Designing a minibinder for a Streptomyces DUF6932 family protein

The site on this DUF6932 family protein mixes strands, helices and loops, with greasy side chains lying close to charged ones. A binder has to cover the nonpolar surface while finding partners for the polar groups it shields from water. Every structure and binding outcome here is computed, and none is measured.

Target sequence: MLPSFAANGFLPLGRYSVSFDEAESMLVSAPEFQDSATRTGLWDGFHGYLDRFLTLEDTYADALAGRPLIHRLWLGGSFVSTKPDPGNIDATLLIDTRAEGVVRGKPGSKWLTTAFQSRERMREKFGVSPLRIGYQSVAARTPHP

Starting binder, the initial lead: MPRVLDRVPVTDSETDRPVTVEFAQSPDDPDVLVIVRTDPDNRPVAASVRFSDGGFLDVELER

Computed backbone of the complex, before any changes:
């Protein structure tokens, strides 16, 4: 069930799991946003931004053993609000650092650095203001004192 | 003490150490999401991230 915006224009505090299509339905194609000047363009740019990661996942699928580069994608900010014309998509990406290590040094892998090097450039090119959080599974291991 | 909404194991991008990230709402400001990180060596590492606007979507990518 899709969440609804509260009276202040934002979602109630919390984490809401949705599919990519549900997010598009809620934030782009919903009737309240039909006249938005920015949301369709931002979403299209966001697709392009994500496609760069998904292309690396596909290209190096064998080396990755099916592990994704993007573990989690969180959307927030004014794009996830009733604001008619947000200026960008605030996206937090939990990047699997083991998968990242498998891909680095291979053709196209510079994207893993470029994607997070300049928020301003990513806004200009893709409409995205990205934040990287390095993800690695927290496993029981022998700690070093 | 913030109520934990979710726990996610991650690597802290600033220290390159594995941590568990706990998401909790601020009791004083509902627009602030407090992220508490716990070092696996059982030393707490606390941080807060302001999603200044409220809740957020955790979006599943199609693969």
């Amino acid at each position: 069930m899709l969440p609804s915006f509260a009276a202040n224009g934002f979602l109630p505090l919390g984490r809401y799991s949705v599919s990519f299509d549900e997010a598009e339905s809620m934030l782009v194609s919903a009737p309240e946003f039909q006249d938005s000047a920015t949301r369709t363009g931002l979403w299209d740019g966001f697709h392009g931004y994500l496609d760069r990661f998904l292309t690396l996942e596909d290209t190096y699928a064998d080396a990755l053993a099916g592990r994704p580069l993007i573990h989690r994608l969180w959307l927030g900010g004014s794009f996830v609000s009733t604001k008619p014309d947000p200026g960008n998509i605030d996206a937090t990406l939990l990047i699997d650092t083991r998968a990242e290590g498998v891909v680095r040094g291979k053709p196209g892998s510079k994207w893993l650095t470029t994607a997070f090097q300049s928020r301003e450039r990513m806004r200009e090119k893709f409409g995205v203001s990205p934040l990287r959080i390095g993800y690695q599974s927290v496993a029981a291991r022998t700690p070093h004192p | 003490m913030p109520r934990v909404l979710d726990r996610v194991p991650v690597t802290d991008s600033e220290t390159d150490r594995p941590v568990t990230v706990e998401f909790a709402q601020s009791p004083d400001d509902p627009d602030v999401l407090v992220i508490v990180r716990t070092d696996p060596d059982n030393r707490p590492v606390a941080a807060s991230v302001r999603f200044s606007d409220g809740g957020f979507l955790d979006v599943e990518l199609e693969r």

Each mutant is built from the current lead and compared with it. Substitutions are always in the binder.

1. Problem: Binder Gly55, in a loop, forms a backbone hydrogen bond with target Leu11. What does Gly55→Phe do? Solution: The mutant ranks lower, and no reliable binding pose emerges. The loop may need glycine's small size or its unusual backbone angles.

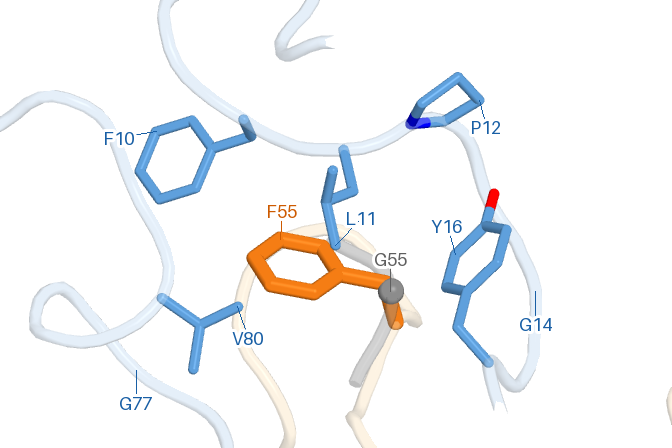
Gly55→Phe near target Phe10, Leu11 and Pro12, with the old side chain gray, the new one orange and target residues blue. Each close-up shows one of several predicted models, with close polar atoms joined by dashes; the discussion ignores those that don't recur across predictions.

2. Problem: Binder Pro30 grazes target Leu13, and Gly55 bonds to target Leu11. How does Pro30→Leu + Gly55→Ser fare? Solution: It is expected to hurt, and the pose is again uncertain. Even serine may be unwelcome at position 55, although the proline substitution could share the blame.

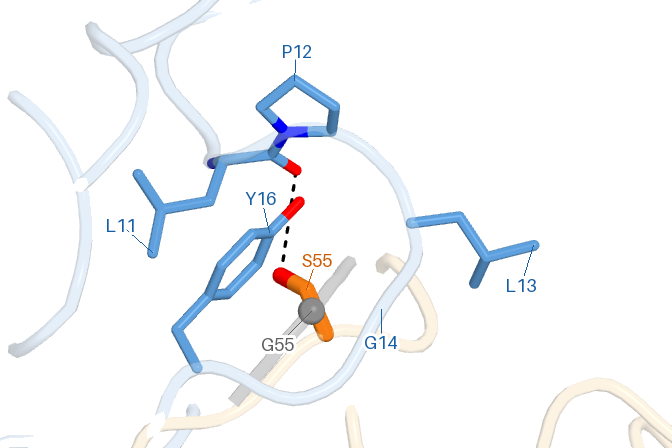
Gly55→Ser near target Leu11, Pro12 and Gly14.

3. Problem: Binder Val10 rests on target Tyr135, and Thr11 brushes target Gln136. What follows from Val10→Ala + Thr11→Ile? Solution: The ranking holds about level. The pose shifts, with Ala10 still on target Tyr135 and Ile11 skimming that residue and its neighbors, so this region seems adaptable.

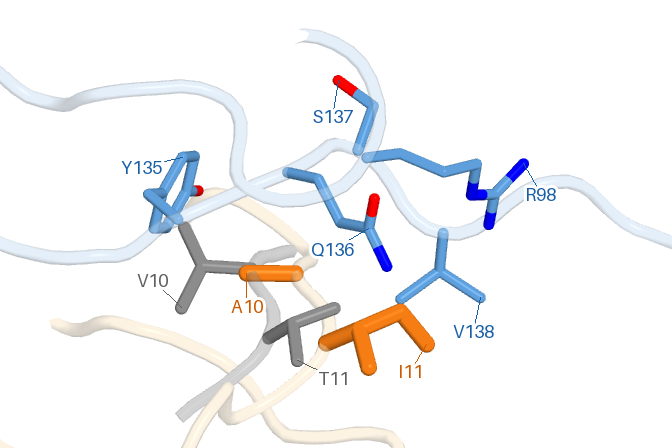
Val10→Ala + Thr11→Ile near target Tyr135, Gln136 and Val138, with the old binder laid onto the new pose.

4. Problem: Binder Thr11 lightly touches target Gln136, while Asp41 has no steady partner. Does Thr11→Val + Asp41→Ser matter? Solution: It makes little difference. Val11 packs against target Val138, binder Val49 reaches target Thr92, and Ser41 stays free. The added nonpolar contacts bring no evident benefit.

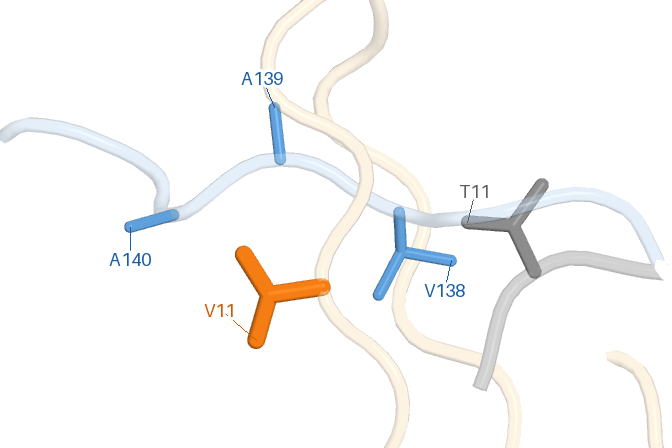
Thr11→Val near target Val138 and Ala139, with the old binder laid onto the new pose.

5. Problem: Binder Val10 lies against target Tyr135, and Phe23 against target Trp74. Where does Val10→Leu + Phe23→Tyr rank? Solution: About even with the current lead. In a shifted pose, Tyr23 adds contact with target Arg15, while Leu10 only grazes target His71 and Tyr135. Gain and loss may cancel.

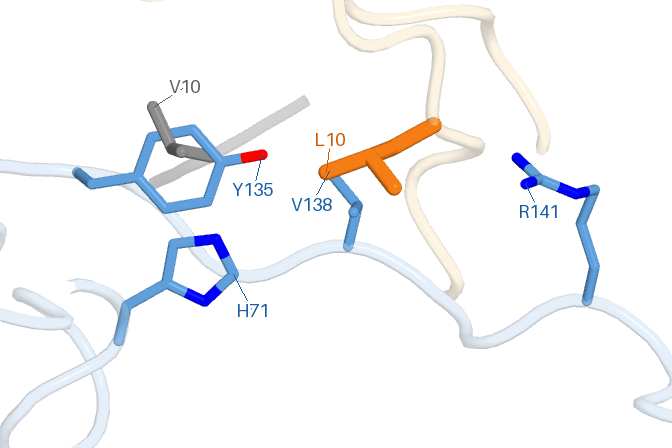
Val10→Leu near target His71 and Tyr135, with the old binder laid onto the new pose.

6. Problem: Neither binder Pro9 nor Asp41 steadily touches the target. What comes of Pro9→Tyr + Asp41→Tyr? Solution: The ranking is essentially unchanged. Tyr9 merely brushes target Gln136 and Tyr41 finds no partner, so the rings probably have little to cover.

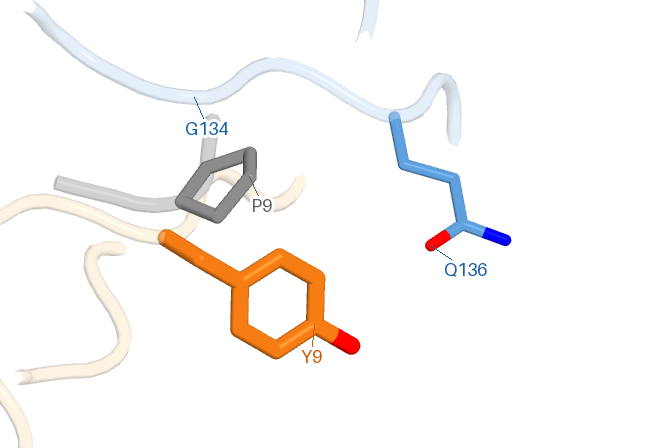
Pro9→Tyr near target Gly134 and Gln136, with the old binder laid onto the new pose.

7. Problem: Binder Val8 and Ala24 lack steady contacts, Asp53 lies on target Phe10 and Gly77, and Leu61 meets target Phe20, Ile70 and Leu73. What does Val8→Ile + Ala24→Arg + Asp53→Arg + Leu61→Phe do? Solution: The mutant ranks far higher and becomes the current lead. Ile8 reaches target Arg15, Arg72 and Trp74, and Phe61 settles among target Leu50, Ile70 and Leu73. Arg53 keeps target Phe10, and Arg24 stays free. Fuller nonpolar packing is a plausible cause, but no one substitution can be credited.

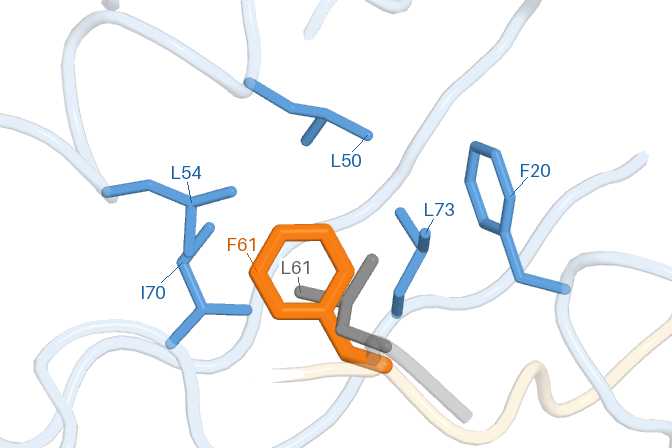
Leu61→Phe among target Phe20, Leu50, Ile70 and Leu73.

8. Problem: Binder Ile8 and Phe61 pack as just described. Phe56 pairs its backbone with target Gly14 and Tyr16, and Val59 with target Leu73. How does Ile8→Val + Phe56→Glu + Val59→Pro + Phe61→Pro fare? Solution: It ranks far lower, with no dependable pose. Proline lacks the amide hydrogen used in strand pairing, and Glu56 puts charge where a ring lay against target Trp74. Either could contribute, as could the other substitutions.

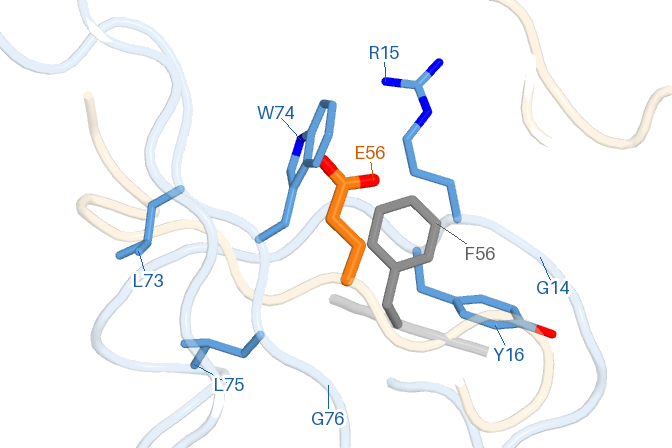
Phe56→Glu near target Gly14, Arg15 and Trp74, with the mutant laid onto the earlier design's pose.

9. Problem: Binder Arg37 grazes target Gly134, and Phe56 covers target Gly14, Arg15 and Trp74. What follows from Arg37→Ile + Phe56→Val? Solution: The pair is expected to help and is carried forward. Val56 keeps the backbone bonds and meets target Leu75, while Ile37 lightly touches target Leu94, Ile133 and Tyr135. Both new residues are β-branched, which may suit their strands, though their effects are not separated.

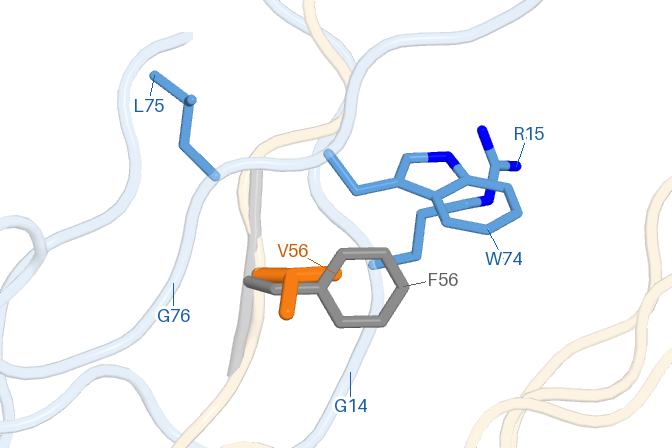
Phe56→Val near target Arg15, Trp74 and Leu75.

10. Problem: Binder Pro18 has no steady partner, and Val45 skims target Val138. Does Pro18→Glu + Val45→Pro matter? Solution: The mutant ranks about the same and is not kept. Neither new residue holds the target, suggesting that both positions are peripheral. Binder Asp16 loses its salt bridge to target Arg67 without apparent cost.

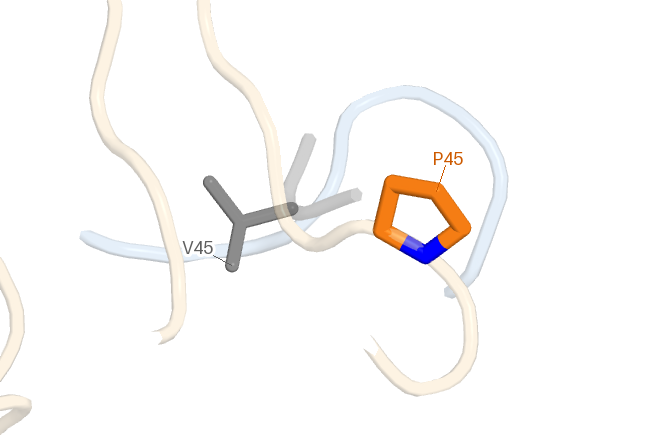
Val45→Pro with the old binder laid onto the new pose and no target residue close enough to draw.

11. Problem: Binder Leu5 rests on target Leu13, and Val59 on target Phe20, Leu73 and Leu75. Where does Leu5→Ile + Val59→Tyr rank? Solution: Higher, making it the current lead. Ile5 keeps the same partner. Tyr59 retains valine's contacts, extends to target Ser19, Trp43 and Phe46, and hydrogen-bonds to target His47. Filling this aromatic pocket while satisfying the hydroxyl is the likelier explanation, although Tyr59 is not tested alone.

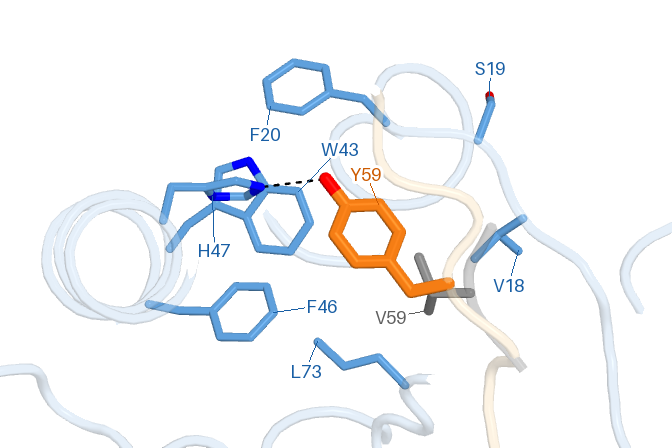
Val59→Tyr among target Phe20, Trp43, Phe46 and His47.

12. Problem: Binder Ser13, in a loop, touches target Asp96 and hydrogen-bonds with target Thr97, Arg98 and Tyr135. What does Ser13→Pro do? Solution: It ranks higher and is carried forward. Pro13 gives up those bonds but packs against target Asp96 and Tyr135, and binder Asp12 gains a salt bridge to target Arg141. Proline may stiffen the loop in a useful shape.

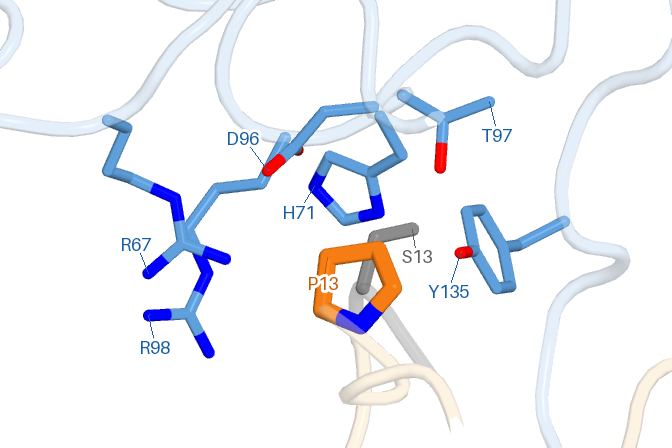
Ser13→Pro near target Asp96, Thr97, Arg98 and Tyr135.

13. Problem: Binder Asp16 forms salt bridges with target Arg67 and Arg98, while Ser48 brushes target Ile133 and Gly134. How does Asp16→His + Ser48→Glu fare? Solution: It is expected to hurt. His16 has no steady partner, Glu48 only grazes target Arg132 and Ile133, and binder Asp12 loses its bridge. Removing an acid from between arginines probably contributes.

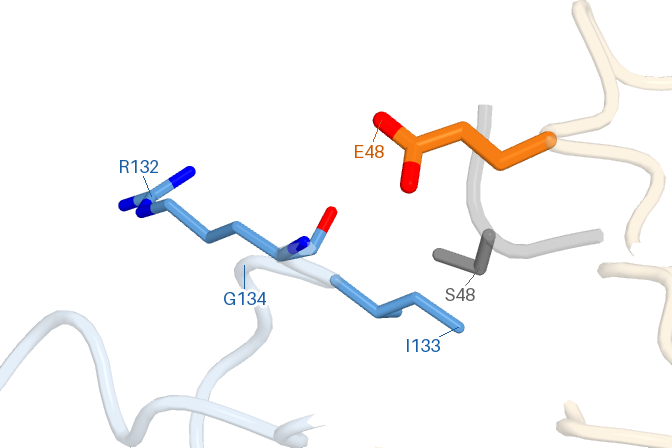
Ser48→Glu near target Arg132, Ile133 and Gly134.

14. Problem: Binder Ile37 now packs against target Ile133. What comes of Ile37→Thr? Solution: The mutant ranks far lower. Thr37 contacts target Tyr135 instead, and binder Asp12 and Glu14 lose their bonds to target Arg141 and Thr97. Threonine is also β-branched, so the position likely needs nonpolar bulk as well as that shape.

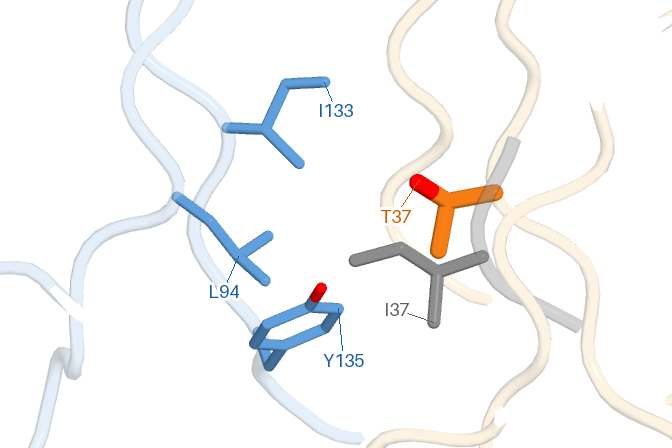
Ile37→Thr near target Leu94, Ile133 and Tyr135.

15. Problem: Binder Asp12 pairs with target Arg141, Phe23 covers target Arg15 and Trp74, Gln25 rests on target Leu13, and Ala47 brushes target Gln136. What follows from Asp12→Ser + Phe23→Tyr + Gln25→Asp + Ala47→Glu? Solution: It is expected to hurt greatly, although Tyr23 adds a hydrogen bond to target Trp74. Ser12 loses the salt bridge, Asp25 scarcely reaches target Leu13, and Glu47 is unpartnered. Since mutant 5 tolerates Tyr23, the other substitutions are likelier causes.

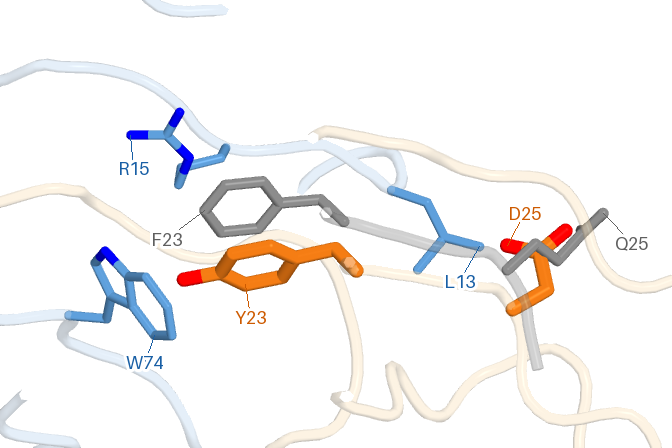
Phe23→Tyr + Gln25→Asp near target Leu13, Arg15 and Trp74.

16. Problem: Binder Arg43 skims target Thr142, Pro143 and His144. Binder Arg63 pairs with target Glu57, lies on target Pro68 and bonds to the backbone of target Ile70. Where does Arg43→Leu + Arg63→Asn rank? Solution: Far lower. Leu43 makes no steady contact, and Asn63 only grazes target Leu54 and Glu57. Losing the reach and charge of Arg63 is the more plausible cause, though it is not isolated.

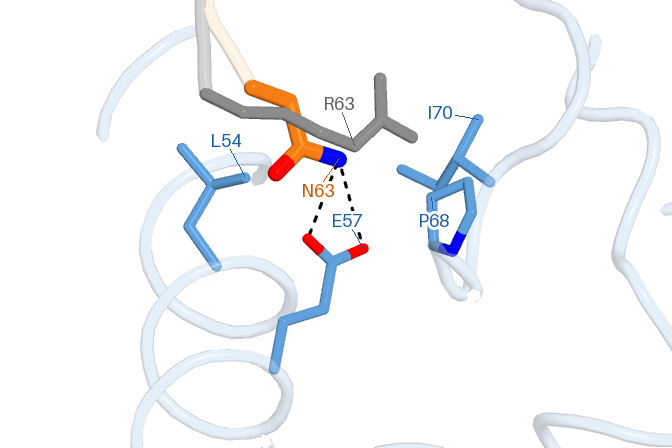
Arg63→Asn near target Leu54, Glu57, Pro68 and Ile70.

17. Problem: Binder Pro13 lies on target Asp96 and Tyr135, Ala47 brushes target Gln136, Tyr59 fills the aromatic pocket, and Phe61 meets target Leu50, Leu54, Ile70 and Leu73. What does Pro13→Ser + Ala47→Pro + Tyr59→Leu + Phe61→Leu do? Solution: The mutant ranks far lower. Leu59 misses target Trp43 and His47, and Leu61 misses target Leu50 and Leu54. Ser13 bonds to target Thr97, and Pro47 is free. Shallower packing and the reversal of the helpful Pro13 substitution probably combine.

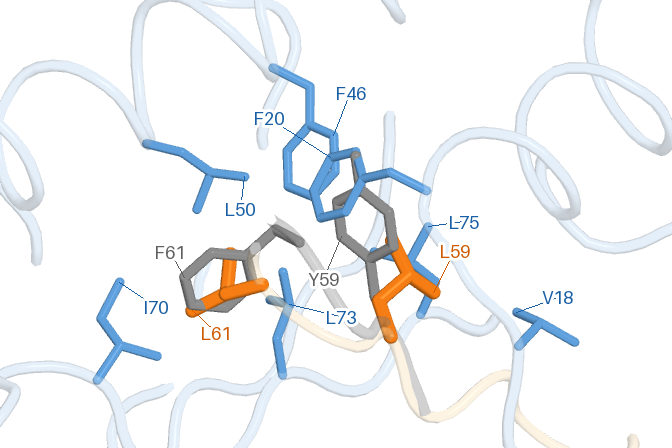
Tyr59→Leu + Phe61→Leu near target Phe20, Phe46, Leu50 and Leu73.

18. Problem: Binder Ile8 packs against target Arg15 and Arg72. How does Ile8→Tyr fare? Solution: It ranks lower. Tyr8 keeps both partners and adds a hydrogen bond to target Arg72, so its own contacts do not explain the drop. Binder Asp12 loses its bridge to target Arg141, perhaps reflecting a small displacement.

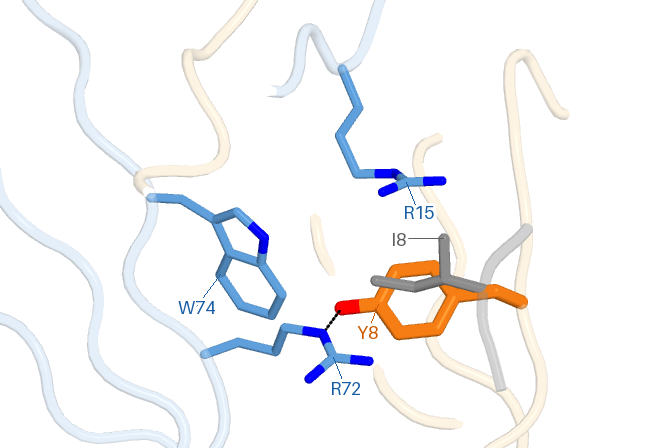
Ile8→Tyr near target Arg15, Arg72 and Trp74.

The best design overall is mutant 12, which accumulates the substitutions of mutants 7, 9, 11 and 12. It ranks far higher than the start, with a confidently predicted interface.

Final sequence: MPRVIDRIPVTDPETDRPVTVEFRQSPDDPDVLVIVITDPDNRPVAASVRFSRGGVLDYEFER

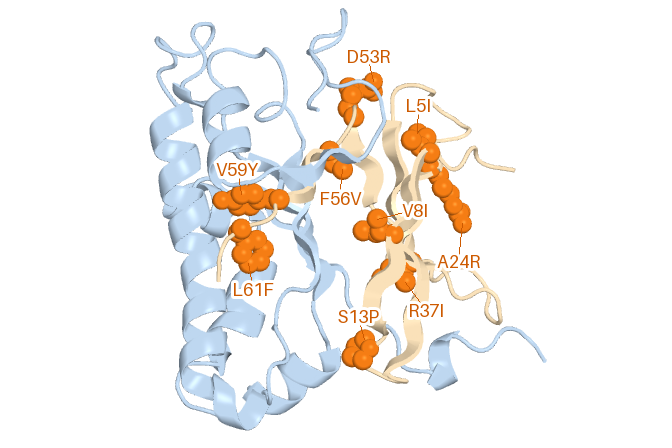
The final complex, with the target pale blue, the binder pale orange and side chains that differ from the start as orange spheres.

The predictions favor a binder whose residues 55 to 60 pair their backbone with the target at Leu11, Gly14, Tyr16 and Val18 on one side and Leu73 and Leu75 on the other. Along and just beyond this stretch, they favor Gly55, a nonpolar residue such as Val56, Leu57 against target Leu11 and Leu27, Tyr59 reaching target His47, and Phe61 among the target's leucines. Elsewhere they favor binder Ile8 against target Arg15 and Arg72, Pro13 in its loop, and Ile37 on target Ile133.

The favored design also matches charges: binder Asp6 and Asp58 face target Arg15, Asp12 faces target Arg141, Asp16 faces target Arg67 and Arg98, and Arg63 faces target Glu57. None of these pairs is tested alone.

The predictions argue against replacing Gly55, making position 37 polar or putting tyrosine at position 8. With less certainty, they disfavor proline or smaller side chains in place of Tyr59 and Phe61, and the removal of paired charges. An extra hydrogen bond does not by itself ensure better predicted binding.